Target, ribosomal silencing factor RsfS from an unclassified Ignavibacteriota bacterium: MILTKKKKYSDSQKLAILCAQAAQDKLAENTVILDLHKIDIASSNFIVVCDCKSTVQVKSVADNILNNIVDHDLPKPKLEGMETAEWVILDFFDVVVHIFISELRSYYKLEKLWADSEFYVVNDDAELEETSYSDLKIEIENAIDEE
Binder, the 94-residue starting design: MDRKEKVKLIFKKINEIEIFSRFAKVILQQALQIILDRDEDDEDDDEIIERKKEILKKLDDDNGSRIVERLIEKMKKYDLDEIEESIDEILERQ

Predicted complex (target, then binder):
Amino acid sequence: MILTKKKKYSDSQKLAILCAQAAQDKLAENTVILDLHKIDIASSNFIVVCDCKSTVQVKSVADNILNNIVDHDLPKPKLEGMETAEWVILDFFDVVVHIFISELRSYYKLEKLWADSEFYVVNDDAELEETSYSDLKIEIENAIDEE
Amino acid sequence: MDRKEKVKLIFKKINEIEIFSRFAKVILQQALQIILDRDEDDEDDDEIIERKKEILKKLDDDNGSRIVERLIEKMKKYDLDEIEESIDEILERQ
Repeated sequence: MILTKKKKYSDSQKLAILCAQAAQDKLAENTVILDLHKIDIASSNFIVVCDCKSTVQVKSVADNILNNIVDHDLPKPKLEGMETAEWVILDFFDVVVHIFISELRSYYKLEKLWADSEFYVVNDDAELEETSYSDLKIEIENAIDEE
Repeated sequence: MDRKEKVKLIFKKINEIEIFSRFAKVILQQALQIILDRDEDDEDDDEIIERKKEILKKLDDDNGSRIVERLIEKMKKYDLDEIEESIDEILERQ
């Protein structure tokens, strides 16, 4: 995984992109970046959210993010939730990463709290592509109803 | 202060509570949003809130999580000024 060197992204955006790429490298699903700059109540500028099919995969995603942080000599995050690995938070202060098992993500609807934020996915060129809460493939509330 | 501005203030204050884990902060903020957006036609909100409290207990069973549970129950019954006062008392002790 390579930290993007594109000048158009801030350091926090580059960190969020790195975290999203590391998650996707371990096959995390529905990985999105929420840009919270316009949200007055937010203490962080970015949230990265993804989901996994198992707690083993959640741990693998978290570990891969941590390995990439070390490889790029970036500050270590505060880590919560690894014991059960149903929901792991890596808190880099300005960027916060949430890794869920898929059922819990659907249950929690974290993105609903931030539905007014700007939503992005990371493409194969490590660039942000705008999306929306309604366009996300996760379809959190509809997927529950289809079961 | 209108309702939306009060909620924004309370969300910011919740982020400052040091005895709360990040799980506790997220859960409390989402519960508050659900309670404020509650429509009389949406009776499932109580079940959703109870699910969030159950998840918090599994992830983080400490004094912070018990205080969050109490605040959620208070939000169902009391106005935003009383909720803010409770949060201010917590912040005052740290």

RsfS proteins silence translation by keeping the two ribosomal subunits from joining. The site on this target mixes three surfaces. Its strands offer E80, W87, I89, D91 and V96; a helix offers Y107, Y108, L110, K112 and L113; and loops add D40, I41, S43 and W114. It is greasy and aromatic in the middle, with charged residues around it.

The starting binder meets it with three helices. Helix 1 sets K8, F11 and K12 against target I41. Helix 2 runs through the center, with R22 and F23 over the strands and V26, I27, Q30 and Q33 near W87, Y108 and L113. Helix 3 brings R51, K52 and I55 to Y107 and Y108.

The structures are computed, and every change in binding described here is a model's forecast rather than a measurement. The template is the best design so far, and each variant is compared with it.

## F23M/D37E

Binder F23 sits in helix 2 against target E80, G81, W87 and I89, while D37, near the end of that helix, touches nothing steadily. What happens if F23 becomes methionine and D37 becomes glutamate?

Predicted binding is improved, and both replacements enter the template. M23 still packs on W87 and I89, and its backbone hydrogen-bonds to E80. E37 makes a light contact with K112. Nearby, R22 gains a hydrogen bond to S43 and N15 packs on S43, though K52 loses its bond to the backbone of Y108. Flexible methionine may suit this greasy patch, but the two edits are not separated.

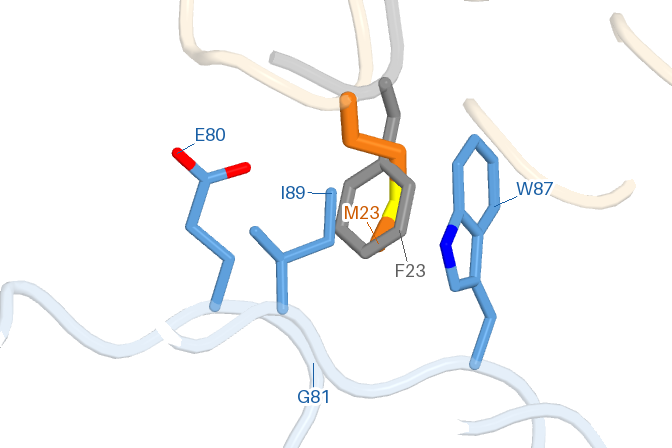
Close-up of F23M, with the old side chain gray, the new one orange and target residues E80, G81, W87 and I89 blue. In every panel, a dashed line is a polar contact in that particular model; a bond that most other predictions lack is treated as absent in the text.

## R22H/I48L/R51Q

R22 in helix 2 reaches target S43 and D91 and lies on I89 and V96. In helix 3, the backbone of I48 hydrogen-bonds to Y107, and R51 packs on Y107. Can histidine at 22, leucine at 48 and glutamine at 51 stand in?

This variant underperforms the template in silico, so the template stays. H22 keeps the packing and the backbone bond to E80 but loses the salt bridge with D91 and the bond to S43. L48 loses its contact with Y107, while Q51 still packs there. A likely factor is the lost charge pairing at D91, since histidine is shorter than arginine and mostly neutral, but the edits came together.

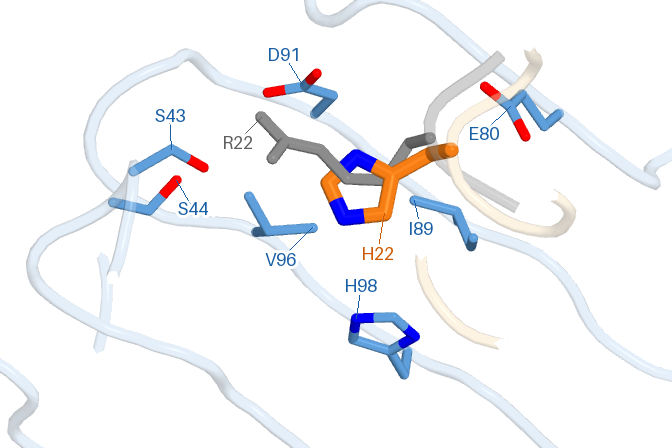
Close-up of R22H, with target residues S43, S44, E80, I89, D91, V96 and H98.

## E47V/R51Y

Both positions lie in helix 3 beside target Y107: the backbone of E47 hydrogen-bonds to it, and R51 packs on it. Would valine at 47 and tyrosine at 51 serve this aromatic neighbor better?

Predicted binding is essentially unchanged, and the template stands. V47 keeps only a glancing contact with Y107, whereas Y51 packs on both L104 and Y107. The added aromatic contact may offset the lost hydrogen bond.

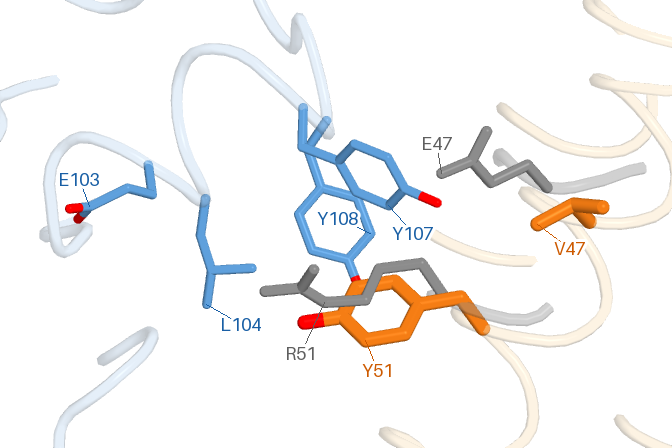
Close-up of R51Y and E47V, with target residues E103, L104, Y107 and Y108.

## I55A/D60A

I55 in helix 3 packs on target W87, L104 and Y108; D60, in the loop that follows, has no steady contact. How much is lost if both become alanine?

In the model, very little: the variant performs on a par with the template, which is kept. A55 is left with only a slight contact with Y108, and A60 touches nothing, as before. The side chain of I55 seems to contribute less than its contacts suggest.

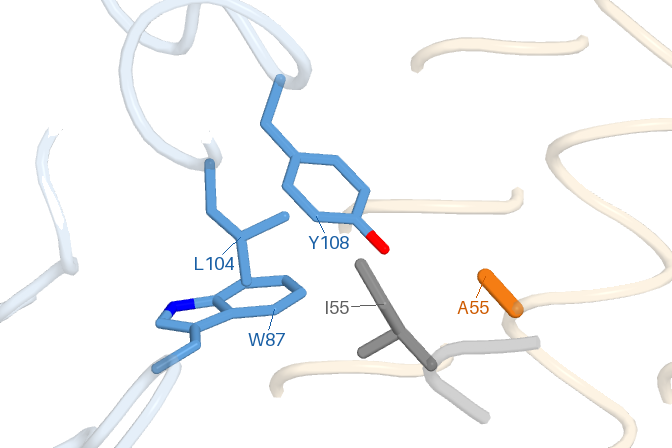
Close-up of I55A, with target residues W87, L104 and Y108.

## K8F/M23R/I48Y

K8 in helix 1 packs on target I41, M23 in helix 2 lies on W87 and I89, and the backbone of I48 in helix 3 bonds to Y107. What if they become phenylalanine, arginine and tyrosine?

Predicted binding stays about level, and nothing is carried forward. F8 still packs on I41. R23 adds a salt bridge with E80 and a hydrogen bond to the backbone of W87, while Y48 is reduced to a faint contact with Y107. The extra polar contacts at 23 bring no net predicted gain, perhaps because charged groups must give up water to make them.

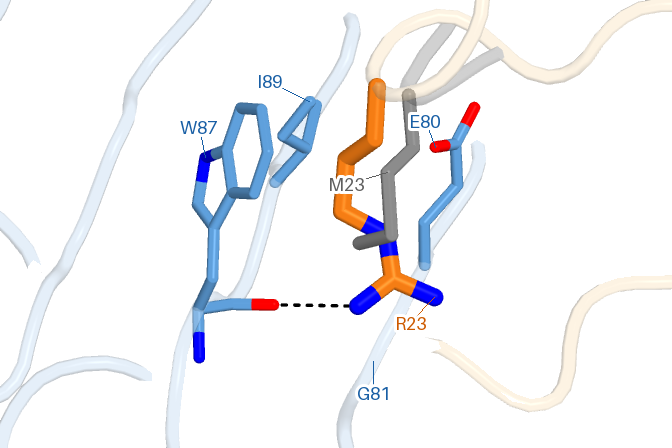
Close-up of M23R, with target residues E80, G81, W87 and I89.

## E37Y

E37, near the end of helix 2, makes a light contact with target K112. Could a large aromatic ring do more here?

Predicted binding is reduced, and E37 is retained. Y37 has no steady contact with the target, and the whole binder shifts in its modelled position. A plausible reason is charge: glutamate is opposite in charge to K112, and tyrosine is neutral.

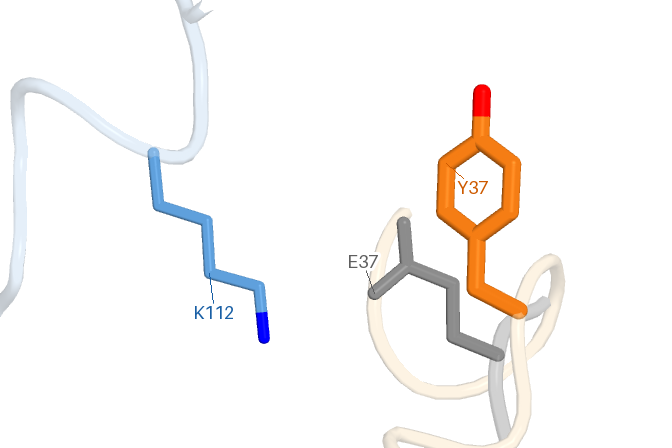
Close-up of E37Y, with target residue K112.

## F11G/N15G/M23W

In helix 1, F11 packs on target I41, L113 and W114, and N15 packs on S43 while its side chain bonds to the backbone of I41. M23 lies on W87 and I89. What follows from glycine at 11 and 15 and tryptophan at 23?

The variant falls far behind the template in silico and is dropped. The model no longer settles on a trustworthy binding arrangement, so no contacts can be compared. Glycine removes both helix 1 side chains and tends to loosen helices, which may be much of the problem, but the part played by W23 cannot be separated.

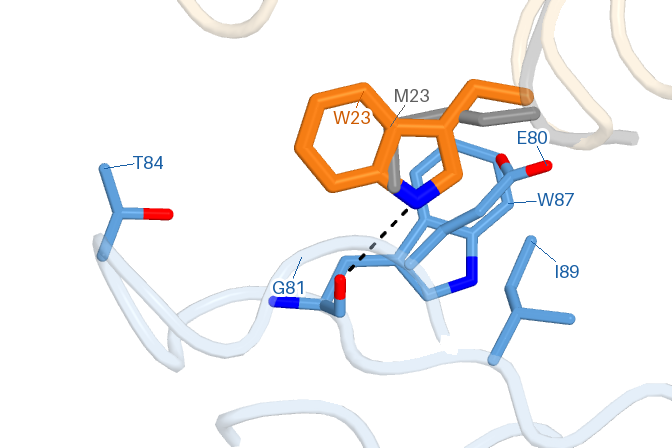
Close-up of M23W, with target residues E80, G81, T84, W87 and I89.

## F11I

F11 of helix 1 touches target I41, L113 and W114. Is its aromatic ring needed, or will isoleucine do?

Isoleucine does about as well: predicted binding is unchanged, and the template keeps F11. I11 packs on I41 but no longer reaches L113 or W114, while neighboring K12 now packs on D40. A greasy side chain against I41 may be the main requirement.

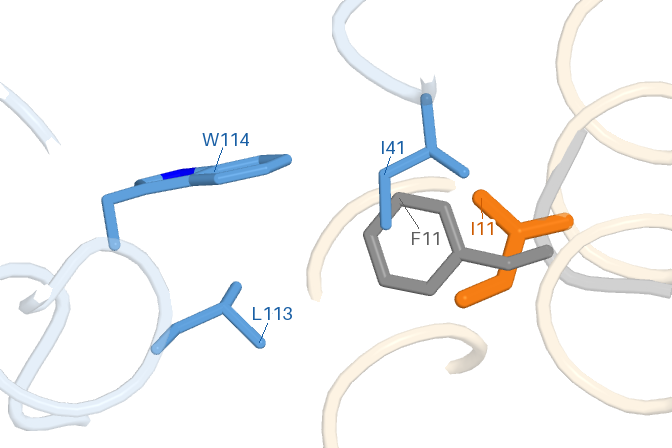
Close-up of F11I, with target residues I41, L113 and W114.

## I27A/I48E/K52R

I27 in helix 2 packs on target W87 and Y108. In helix 3, the backbone of I48 bonds to Y107 and K52 packs on Y108. Do alanine, glutamate and arginine at these positions disturb the interface?

Not noticeably by the model's estimate, which puts the variant level with the template; the template remains. A27 keeps a slight contact with Y108, and E48 has none that is steady. R52 gives up Y108 but forms a hydrogen bond to the backbone of Y107, which may compensate for some of the lost packing.

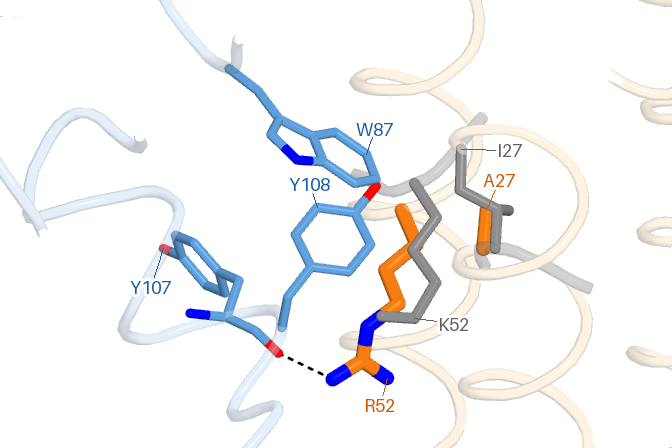
Close-up of K52R and I27A, with target residues W87, Y107 and Y108.

## M23L/Q30L/E37D

All three positions are in helix 2: M23 on target W87 and I89, Q30 on Y108 and L113, and E37 near K112. Does leucine at 23 and 30, with aspartate at 37, change the balance?

Predicted binding holds steady, and the template is not replaced. L23 repeats the contacts of M23, and D37 remains lightly in touch with K112. L30 loses the hydrogen bond to the backbone of Y108 but packs on Y108, L110 and L113. Greasy packing may make up for that lost bond.

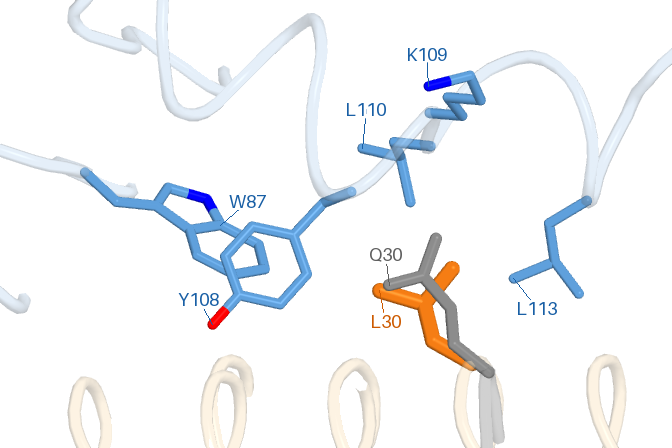
Close-up of Q30L, with target residues W87, Y108, K109, L110 and L113.

## I48V/K58P/S65N

In helix 3, the backbone of I48 bonds to target Y107 and K58 forms a salt bridge with E86. S65, in the loop beyond, has no steady contact. What do valine, proline and asparagine do here?

The variant outperforms the template in silico, and all three replacements are carried forward. The contacts do not explain why. V48 loses its bond to Y107, P58 exchanges its salt bridge for a faint contact with Y108, and N65 touches nothing. Even R51 and Q30 lose packing on the tyrosines. No single replacement can be credited.

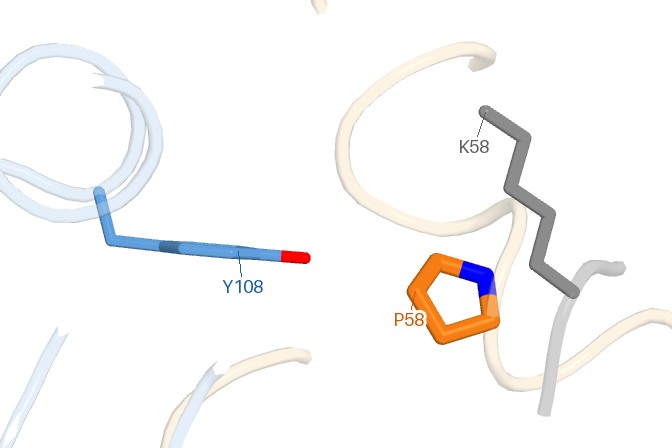
Close-up of K58P, with the old binder laid onto the new pose and target residue Y108.

## Q30E

In this template, the side chain of Q30 in helix 2 hydrogen-bonds to the backbone of target Y108 but no longer packs on the ring. What if it becomes glutamate?

Predicted binding is improved, and E30 joins the template. The hydrogen bond disappears, but E30 packs on Y108 and L113, and R51 is no longer crowded against the like charge of K109. The regained packing is a reasonable explanation.

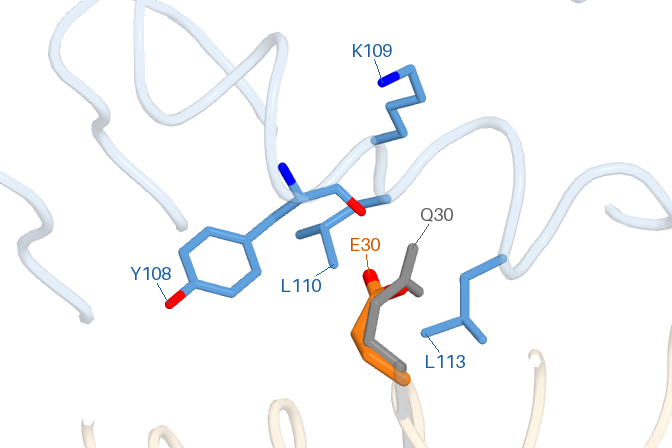
Close-up of Q30E, with target residues Y108, K109, L110 and L113.

## R66K

R66, in helix 4, has no steady contact with the target. Does lysine make any difference?

Predicted binding is unchanged, so R66 stays. K66 does not touch the target either, and the positive charge is preserved, so little change would be expected.

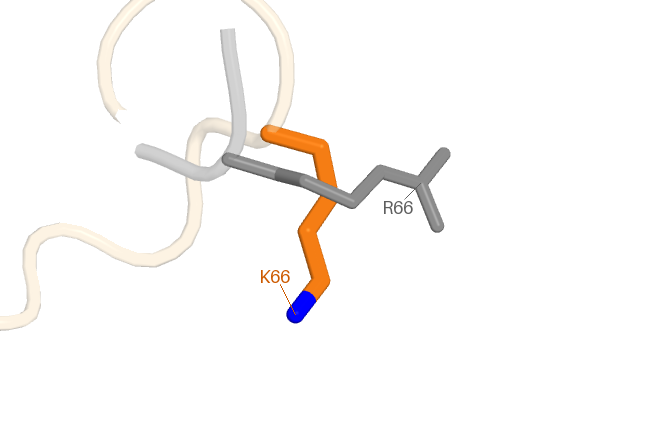
Close-up of R66K, where no target residue is close enough to be drawn.

## E30L

E30 packs on target Y108 and L113. Does its negative charge matter, or would leucine serve equally well?

Leucine matches it in the model, and the template keeps E30. L30 packs on the same residues. Elsewhere, K12 gains a salt bridge with D40 and I27 loses its packing on Y108. This suggests that packing, more than charge, is what counts at position 30.

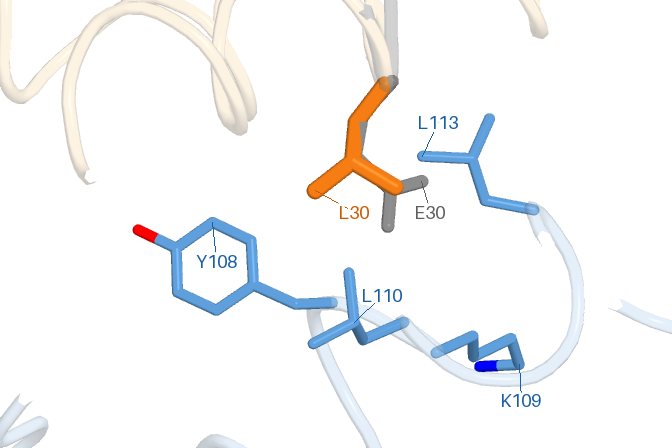
Close-up of E30L, with target residues Y108, K109, L110 and L113.

## E54Q

E54 in helix 3 makes a slight contact with target Y107. Is its charge important?

Apparently not: predicted binding is about the same with glutamine, and the template is retained. Q54 keeps the slight contact, although R51 now lies near the like charge of K112. With so little contact to begin with, losing the charge may simply matter little.

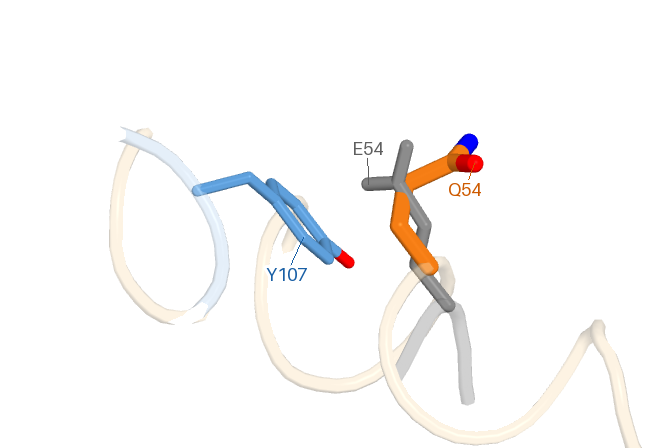
Close-up of E54Q, with target residue Y107.

## Q29E/I55W

Q29 in helix 2 lightly touches target L113, and I55 in helix 3 packs on Y107 and Y108. Do glutamate and the much larger tryptophan fit?

The variant underperforms in silico, and neither replacement is kept. E29 has only light contacts, with L113 and W114. W55 packs on L104 and Y108 but loses Y107. Tryptophan's bulk may be hard to accommodate here, though Q29E could also contribute.

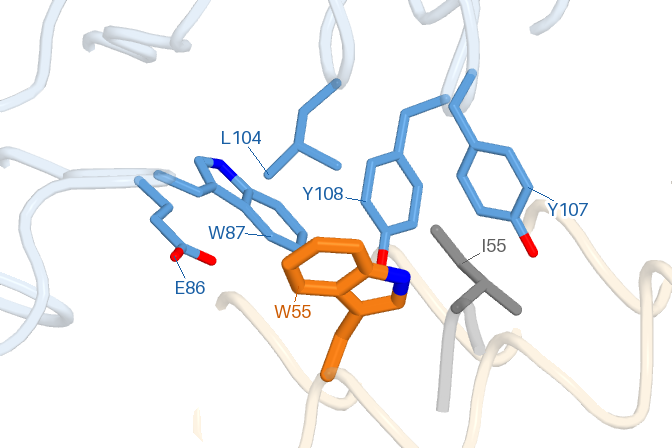
Close-up of I55W, with the old binder laid onto the new pose and target residues E86, W87, L104, Y107 and Y108.

## K8R/I83T

K8 in helix 1 packs on target I41; I83, in helix 5, has no steady contact with the target. What happens with arginine at 8 and threonine at 83?

Predicted binding is greatly reduced, and the template stands. The contacts do not account for this: R8 still packs on I41 and even gains a salt bridge with D40, while the only listed loss is I55 on Y107. Threonine is smaller and more polar than isoleucine, so it may weaken the binder's own packing, but the paired edits leave that open.

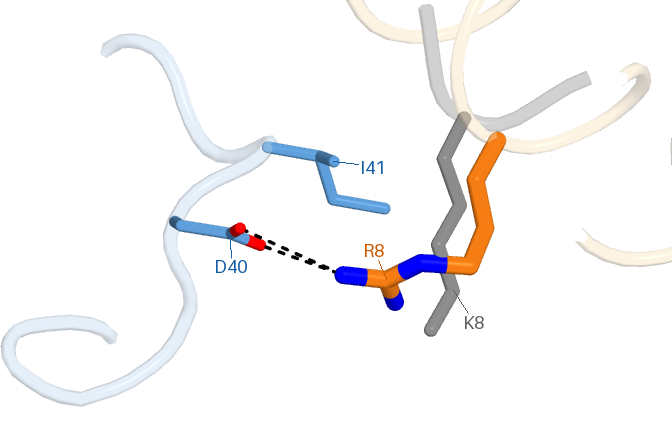
Close-up of K8R, with target residues D40 and I41.

## The final design

The best design overall is the template that emerged with Q30E. It carries F23M, D37E, I48V, K58P, S65N and Q30E, and its predicted binding is far better than that of the starting design.

Final binder sequence: MDRKEKVKLIFKKINEIEIFSRMAKVILQEALQIILERDEDDEDDDEVIERKKEILKPLDDDNGNRIVERLIEKMKKYDLDEIEESIDEILERQ

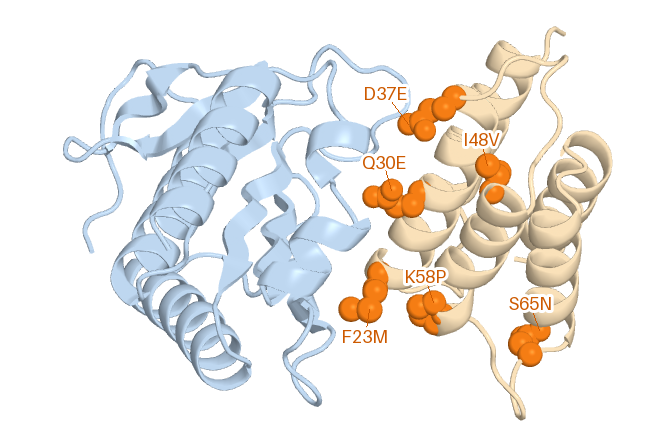
The whole final complex, with the target pale blue, the binder pale orange, and the side chains that differ from the start shown as orange spheres.

## What this target wants from a binder

The predictions favor a helix 2 that covers the target's strands and the tyrosine-bearing helix beside them. Position 22 appears to want arginine, which pairs with D91 and reaches S43; histidine did worse, though alongside other edits. Position 23 suits a flexible greasy side chain over W87 and I89. Leucine and arginine held level there in combinations, while tryptophan appeared only in a variant that failed for possibly other reasons.

Position 30 should pack on Y108 and L113, which glutamate and leucine do equally well. Position 37, near K112, favors an acidic residue over tyrosine.

On helix 1, position 11 needs a greasy side chain against I41, and isoleucine serves as well as phenylalanine. Glycine there and at position 15 is best avoided, although that evidence comes from a combined variant.

Helix 3 is more forgiving. Position 55 tolerates alanine but may not tolerate tryptophan, and the backbone bond from position 48 to Y107 seems dispensable. The gain that came with I48V, K58P and S65N remains unassigned. Finally, residues far from the target deserve care: the variant containing I83T fell sharply without an explanation at the interface.